# What makes a better antibody Fv against Brevibacterium RusA?

The target is a RusA family crossover junction endodeoxyribonuclease from Brevibacterium, an enzyme family that cuts Holliday junctions. The binder is an antibody Fv, with heavy chain H: and light chain L:. Numbers run sequentially along each chain, so they are not Kabat numbers.

Target: MSGCGRMSEWLIDLFIPGTPRAQGSMKHVGRGRMIHEPKLVEWRNWMIESLQAWVRAHFGGWEPLDEPVEVAASFWLPRPANPRLEHAATGLDVDKLQRAAGDALEKSGVLKNDARIVRWINPEKDWTHDFTGDGSIPGVRLKVRTRS

Starting design: VH: QVQLQQSDAELVKPGASVKISCKASGYINKQNYMHWAKQKPEQGLEWIGYILLVKDKTKYNEKFKGKATLTADKSSSTAYMQLNSLTSEDSAVYFCKRSGLDHWGQGTTLTVSS VL: DIQMTQSPASLSVSVGETVTITCRASENIKIMLAWYQQKQGKSPQLLVYAAKILADGVPSRFSGSGSGTQYSLKINSLQSEDFGSYYCQHLSTTPPTFGGGTRLEIK

The two are predicted to dock like this:
């Protein structure tokens, strides 16, 4: 049965190295003014640039996705020397990490609007590890596909 | 697991035209761009242009406008590059590259000789 | 068009050595730079994009760096499978031009 129940191939599938930061950390700078944490802004800008470069390297041209999409995200956080919990269950909230990634997907022009994200597939965070592949260094594995 | 299969090497006379094919196996999506590049010995790589398979949208390097024409057949997932008014300067290996892959076709050698 | 000046044109080196290949763009390309490896008789394969991000499956002995107009690819502890040709390509504007290439040969 063509099209019905079929999952689309991943259009975007990249690892972005760097230390993930949670979006939602606003900082008062006086006179009622609020800004995002400088390290969040830096991380988000890096994701935007990385997405743009990845798309140009792999596609050459890109039409911002303006239809329902699904996003998978795996966040890898720097492992502390003596972690208090087996998994990265302290510190940054996974939903706030997702918020930063969604904003980057919109601002990069990969998506027309982050409201097009209708499903997050298995979003997770964990400590980096000593093996090869994703999670050998801090970063995020982002994948995007259309729902249709 | 997606593969790009290009047509066989061509030996042609000056002034002729040739049409090189690049067939993609696997899924075609709305962002499926097919790029073409030329490689001559000792002259390196030159980008020719791309075609977006589902919309017939093309973009060309100005150097190749008039020389190359990019087309596609969506039903067979095949991109084509026609090269016109061939001269010895067109003798090269031509590669296709599908978007969304870190993968190029195997190359098609074109020899233009009198 | 943006010109990419790649150097050196060729290198003769031994396994285990460290090599650096450079590319200079004629104007600012804002990290929109890719590196490719091409083994003899084969098609190019992506190594690095965004100047410094390794493509999937590329060994960590490869690293990219640079910004603005100056970019480098470094190969630490060169392995026998690393011999071949290397190309940079800018992805800033159309046409996305390539550097002239670097042929890396065993000494």

The Fv sits on the target's helical stretch from Trp46 to Phe59 and the loop that follows. The heavy chain covers the far end: H:Tyr33 packs on Phe59 and Gly61, H:Lys57 pairs with Glu63, H:Lys30 with Glu67, and H:Arg98 with Glu9. The light chain lies along the helix, where L:Ile53 packs on Pro17, Trp46 and Ser50, while L:Asp56 reaches Arg141.

Everything here is computed, not measured: models generated the interfaces, and a scoring model predicted the binding effects from them. "The parent" is always the best design so far.

## The heavy-chain loops and the light-chain face

Start with a variant carrying H:tyrosine 27 to histidine, H:histidine 35 to isoleucine, H:serine 99 to lysine and L:leucine 91 to aspartate. It is predicted to be impaired in binding relative to the parent, which stays. In the parent, H:Tyr27 packs on Glu9, H:Ser99 packs on Phe59, and the H:His35 side chain hydrogen-bonds to Phe59's backbone. L:Leu91 packs on Arg56 and Ala57. The model finds no trustworthy placement for the variant, so its new contacts can't be read. One likely contributor is H:Ile35, whose hydrocarbon side chain cannot make histidine's hydrogen bond, but the four mutations aren't separated.

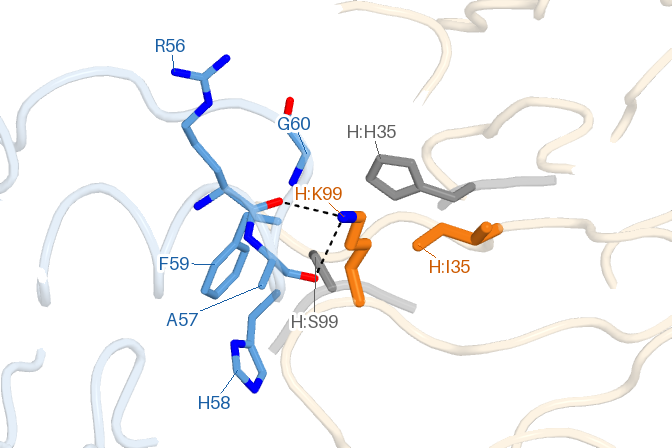
H:serine 99 to lysine and H:histidine 35 to isoleucine, old side chains gray and new ones orange, with target residues Arg56 to Gly60 in blue. The close-ups each come from a single predicted structure, whose polar contacts are dashed; the text follows the consensus of the predictions, so the two can differ.

Next, evaluate H:tyrosine 33 to histidine, L:isoleucine 31 to tyrosine, L:tyrosine 49 to valine and L:lysine 52 to glutamate. This binder is predicted to bind more weakly than the parent, which is kept. The parent's L:Tyr49, a framework residue beside CDR-L2, packs on Leu14 and Trp54 and hydrogen-bonds through its side chain to Phe15's backbone. L:Ile31 packs on Glu49, L:Lys52 on Trp46. No reliable pose emerges with the replacements. Valine has neither the ring nor the hydroxyl of L:Tyr49, which may be part of the loss; the other three could matter as much.

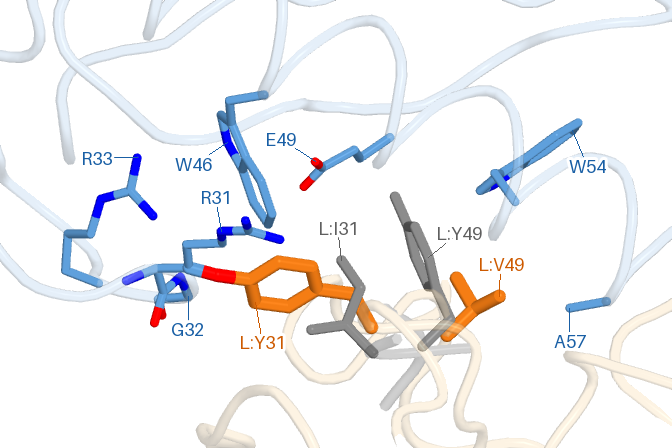
L:tyrosine 49 to valine and L:isoleucine 31 to tyrosine, shown with target residues including Trp46, Glu49, Trp54 and Ala57.

## The light-chain rim: Arg56 and Arg141

Variant L:serine 92 to alanine, in CDR-L3: predicted affinity is about matched to the parent, and the parent stays. Serine only grazes Arg56, and alanine does the same. Losing the hydroxyl probably costs little because it has no important partner here.

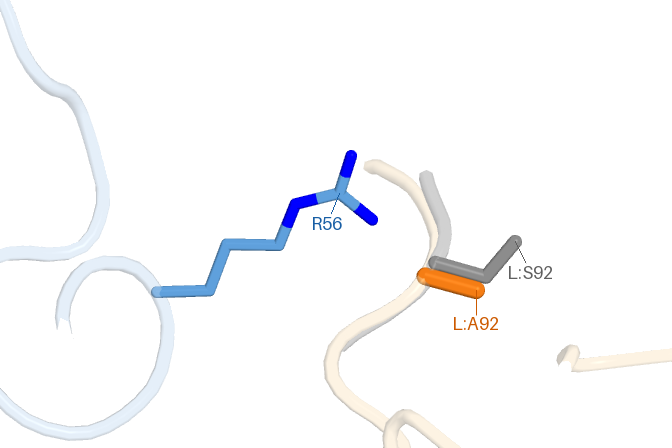
L:serine 92 to alanine beside target residue Arg56.

Now L:aspartate 56 to alanine, at the end of CDR-L2. Carrying it, the binder is predicted to be impaired in binding, so the parent stays. The aspartate forms a salt bridge with Arg141, although it also sits near the like-charged Asp13. The variant's pose is too uncertain to interpret, but alanine has no charge to offer Arg141. As the only mutation made, it accounts for the predicted drop, and loss of that ion pair is the natural inference.

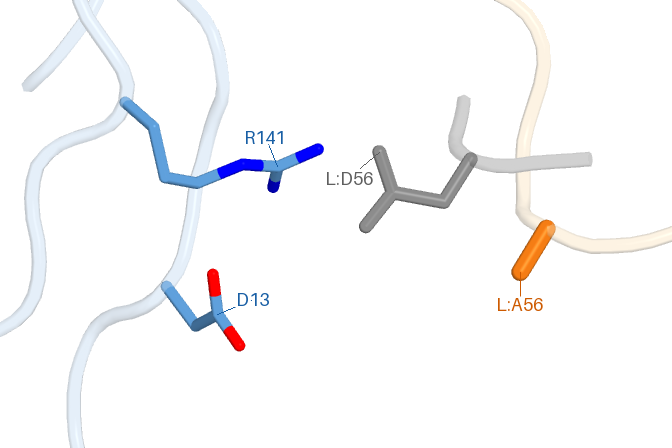
L:aspartate 56 to alanine, with target residues Asp13 and Arg141.

## The CDR3 loops over His58 and Phe59

Evaluate H:serine 99 to glycine together with L:serine 92 to aspartate. This binder is predicted to bind far more strongly than the parent and becomes the new parent. H:Gly99 now makes only light contact with His58 and Phe59, and L:Asp92 still just grazes Arg56. The gains appear elsewhere: H:Tyr33 hydrogen-bonds to Glu63, H:Lys97 to His58's backbone, and L:Leu46 packs on His58. Shrinking H:Ser99 may let the chains settle more closely, but the pair was not split, so neither mutation can claim the gain.

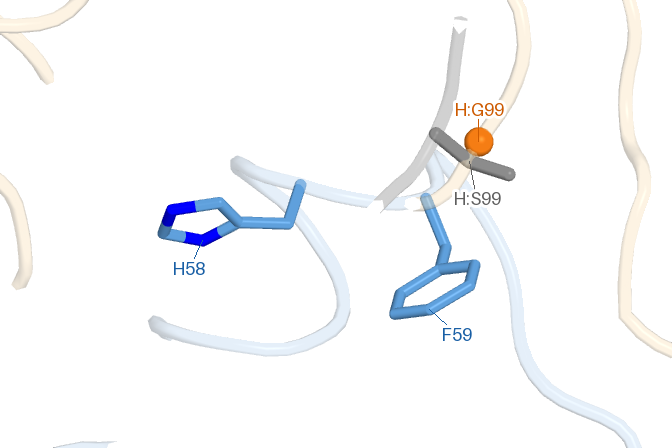
H:serine 99 to glycine, with target residues His58 and Phe59.

## Both chains around the central contact

Variant H:glutamine 31 to asparagine, H:tyrosine 50 to alanine, H:arginine 98 to proline and L:tyrosine 49 to arginine: predicted affinity is far lower than the parent's, and the parent is retained. H:Gln31 packs on Phe59, Trp62 and Glu63 and hydrogen-bonds to Glu63's backbone. H:Tyr50 skims Gly60, and H:Arg98 now touches His58 only lightly. L:Tyr49 packs on Leu14, Ala53 and Trp54. The mutated complex has no dependable pose. Putting a positive charge among those largely nonpolar neighbors of L:Tyr49 is a plausible problem, though not an isolated one.

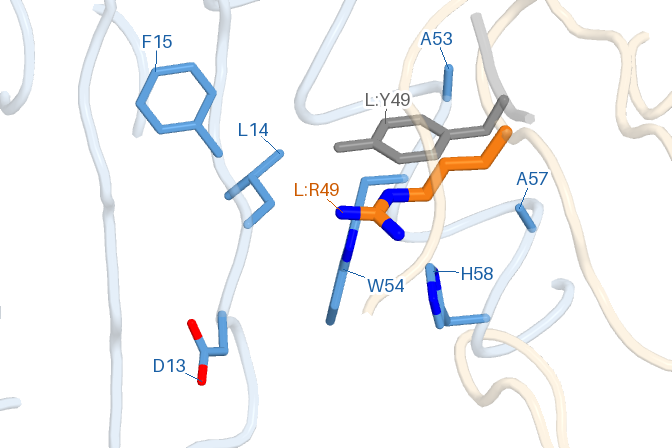
L:tyrosine 49 to arginine, laid onto the earlier design's pose, with target residues including Leu14, Ala53 and Trp54.

## The light-chain loops along the helix

L:isoleucine 31 to valine is a single mutation in CDR-L1. Carrying it, the binder is predicted to be improved in binding, and it becomes the new parent. Isoleucine packs on Glu49, and so does valine. The contacts don't explain the gain; all that can be said is that a slightly smaller nonpolar side chain appears to suit this spot.

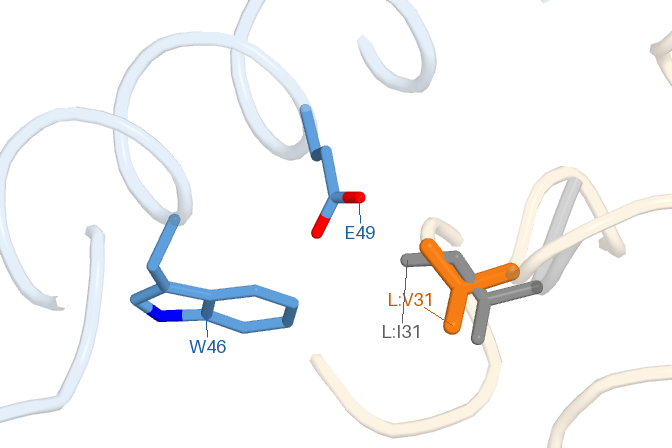
L:isoleucine 31 to valine, with target residues Trp46 and Glu49.

Evaluate L:leucine 91 to glutamine, in CDR-L3. This binder is predicted to bind about as strongly as the parent, which stays. Both residues pack on Arg56 and Ala57, and both hydrogen-bond to Arg56 through their own backbone. That bond doesn't depend on the side chain, which may be why a neutral polar one is tolerated. L:Tyr49 also picks up packing on His58, without a clear predicted benefit.

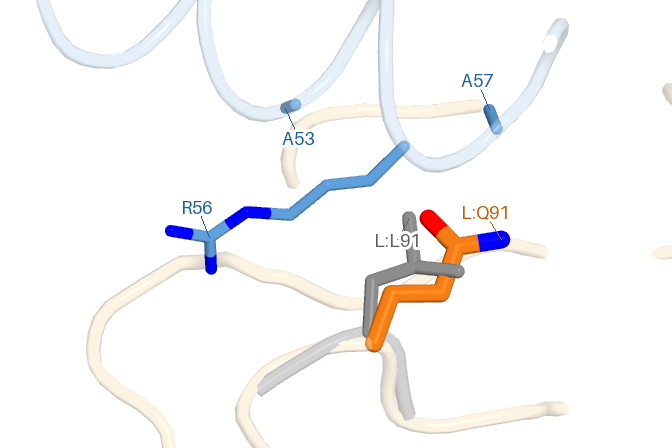
L:leucine 91 to glutamine, with target residues Ala53, Arg56 and Ala57.

## Aromatic positions on both chains

Variant H:asparagine 29 to valine, H:tyrosine 33 to histidine, H:leucine 101 to tyrosine and L:tyrosine 49 to tryptophan: predicted affinity is far lower than the parent's, so the parent stays. L:Trp49 actually packs on more residues, adding Ser50 and His58. H:His33 still packs on Phe59 and Gly61 but loses the hydrogen bond to Glu63, and H:Val29 loses its hold on Leu11. H:Tyr101 merely brushes Trp10 and His58. Lost polar contacts may outweigh the added aromatic surface, but the four mutations can't be ranked.

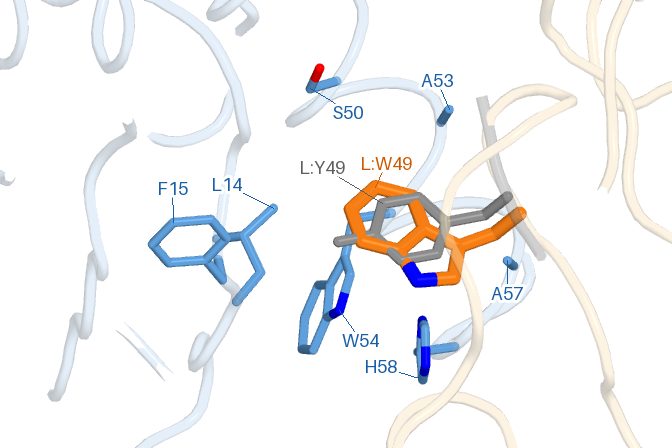
L:tyrosine 49 to tryptophan, with target residues including Leu14, Trp54 and His58.

Now H:tyrosine 50 to threonine with L:alanine 50 to glutamate, both in CDR2 loops. Carrying them, the binder is predicted to be severely impaired in binding, and the parent stays. H:Tyr50 lightly touches Gly60; L:Ala50 lightly touches Trp46, Ser50 and Ala53. The variant yields no pose worth reading. Glutamate brings a charge to a spot beside Trp46 and Ala53, which probably hurts, but the threonine may contribute too.

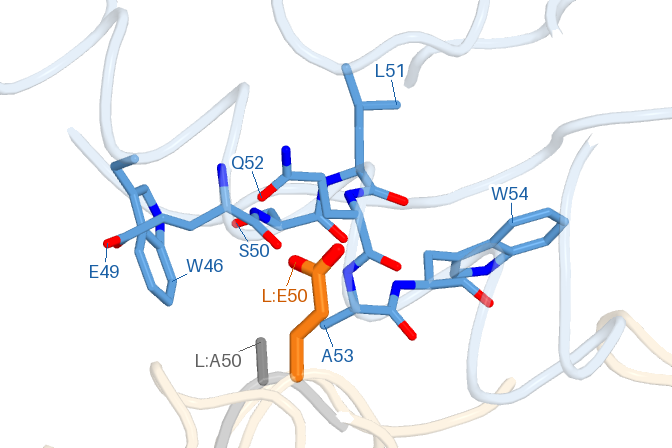
L:alanine 50 to glutamate, laid onto the earlier design's pose, with target residues including Trp46, Ser50 and Ala53.

## The acidic edge at Glu9 and Glu49

Evaluate H:tyrosine 27 to aspartate alone, in CDR-H1. This binder is predicted to bind far more weakly than the parent, which stays. Tyrosine packs on Glu9; aspartate keeps no lasting target contact. H:His35 and H:Lys97 gain hydrogen bonds to the backbones of Gly60 and Ala57, but H:Tyr33 loses its bond to Trp62's backbone. A negative charge near Glu9 is likely unfavorable, and here the mutation stands alone.

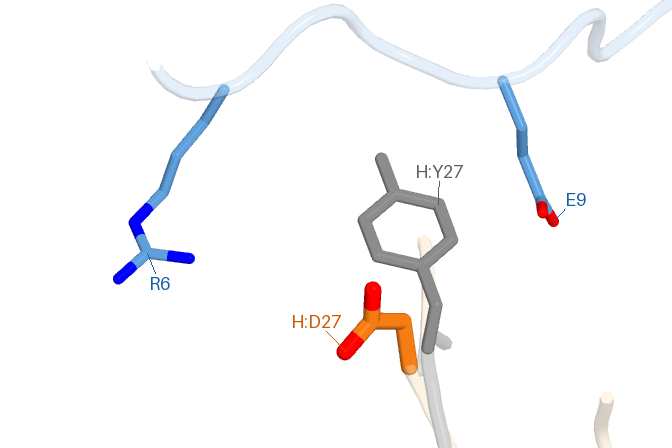
H:tyrosine 27 to aspartate, with target residues Arg6 and Glu9.

Variant H:glycine 100 to arginine with L:valine 31 to glutamate: predicted affinity is again far below the parent's, and the parent stays. H:Gly100, in CDR-H3, makes a backbone-to-backbone hydrogen bond with His58, while L:Val31 packs on Glu49. The replacements give no credible pose. Glutamate facing Glu49 sets like charges together, a reasonable suspect, but the large arginine could be equally to blame.

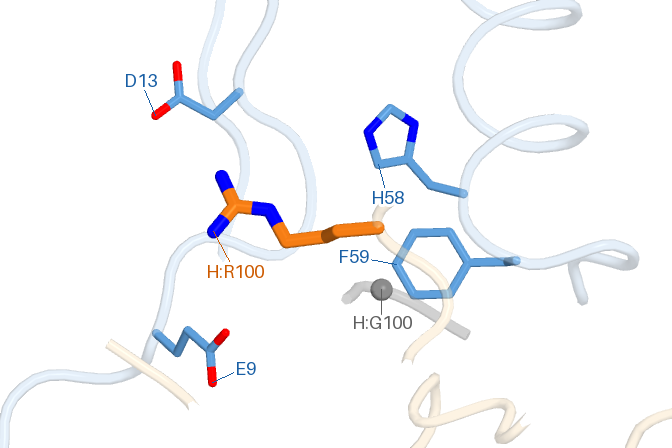
H:glycine 100 to arginine, with target residues Glu9, Asp13, His58 and Phe59.

## CDR-H3 and the light chain near Ala53

Next come H:leucine 101 to serine, H:aspartate 102 to threonine, L:alanine 55 to valine and L:leucine 91 to isoleucine. Carrying all four, the binder is predicted to be improved in binding and becomes the new parent. H:Ser101 and H:Thr102 graze His58, as their predecessors did, and L:55 touches nothing on the target either way. L:Ile91 keeps its backbone hydrogen bond to Arg56 and adds Ala53 to its packing. That extra nonpolar contact may help, but the credit belongs to the group.

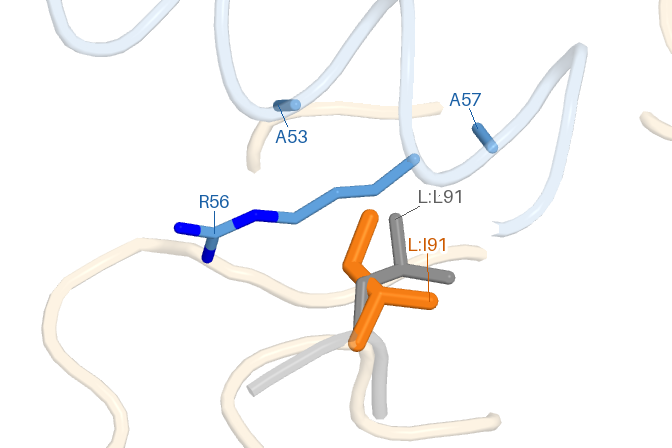
L:leucine 91 to isoleucine, with target residues Ala53, Arg56 and Ala57.

## CDR-H1 at Leu11

Evaluate H:asparagine 29 to serine. This binder is predicted to bind about as strongly as the parent, which stays. Asparagine packs on Leu11; the smaller serine only skims Leu11 and Phe59. L:Ala50 gains packing on Trp46. The Leu11 contact probably contributes little, since thinning it changes the prediction so little.

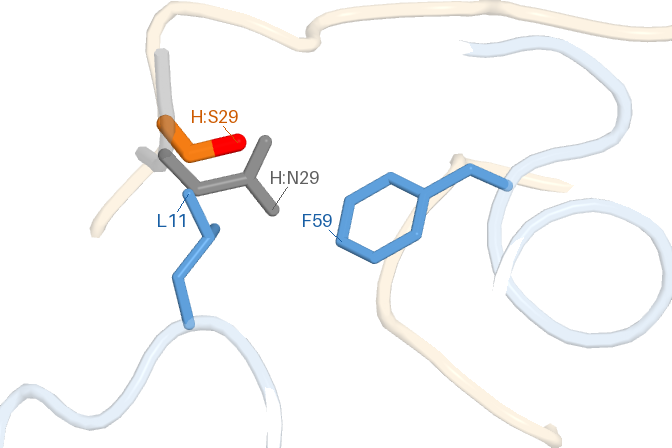
H:asparagine 29 to serine, with target residues Leu11 and Phe59.

## The best design, and what this target wants

The best design is the parent carrying L:Val31, L:Val55, L:Ile91, L:Asp92, H:Gly99, H:Ser101 and H:Thr102. It is predicted to bind far more strongly than the starting design.

Final design: VH: QVQLQQSDAELVKPGASVKISCKASGYINKQNYMHWAKQKPEQGLEWIGYILLVKDKTKYNEKFKGKATLTADKSSSTAYMQLNSLTSEDSAVYFCKRGGSTHWGQGTTLTVSS VL: DIQMTQSPASLSVSVGETVTITCRASENIKVMLAWYQQKQGKSPQLLVYAAKILVDGVPSRFSGSGSGTQYSLKINSLQSEDFGSYYCQHIDTTPPTFGGGTRLEIK

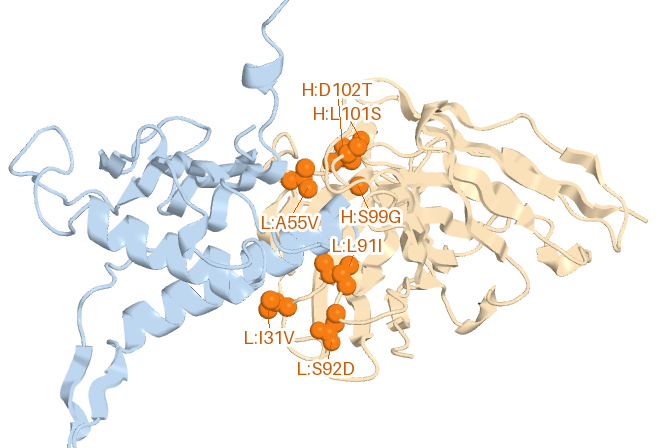
The whole final complex, target pale blue and binder pale orange, with the side chains that differ from the start as orange spheres.

The predictions favor nonpolar light-chain residues along the helix. At L:31, keep a compact aliphatic such as valine; tyrosine and glutamate appear only in losing groups. At L:91, isoleucine or leucine fits and glutamine is tolerated, while aspartate is suspect. Keep L:Tyr49: valine, arginine and tryptophan all sit in losing combinations, so the caution is real but not isolated.

Around Phe59 to Glu63, keep H:Tyr33, which combines packing with hydrogen bonding, and keep H:99 small, as glycine. Both lessons rest on grouped mutations. H:Lys30 and H:Lys57 answer Glu67 and Glu63 with positive charge, though neither was varied.

The clearest single-mutation warnings are to keep L:Asp56 for Arg141 and to avoid a negative charge at H:27, near Glu9. H:29 and L:92 are more forgiving: serine at the first and alanine at the second make little predicted difference.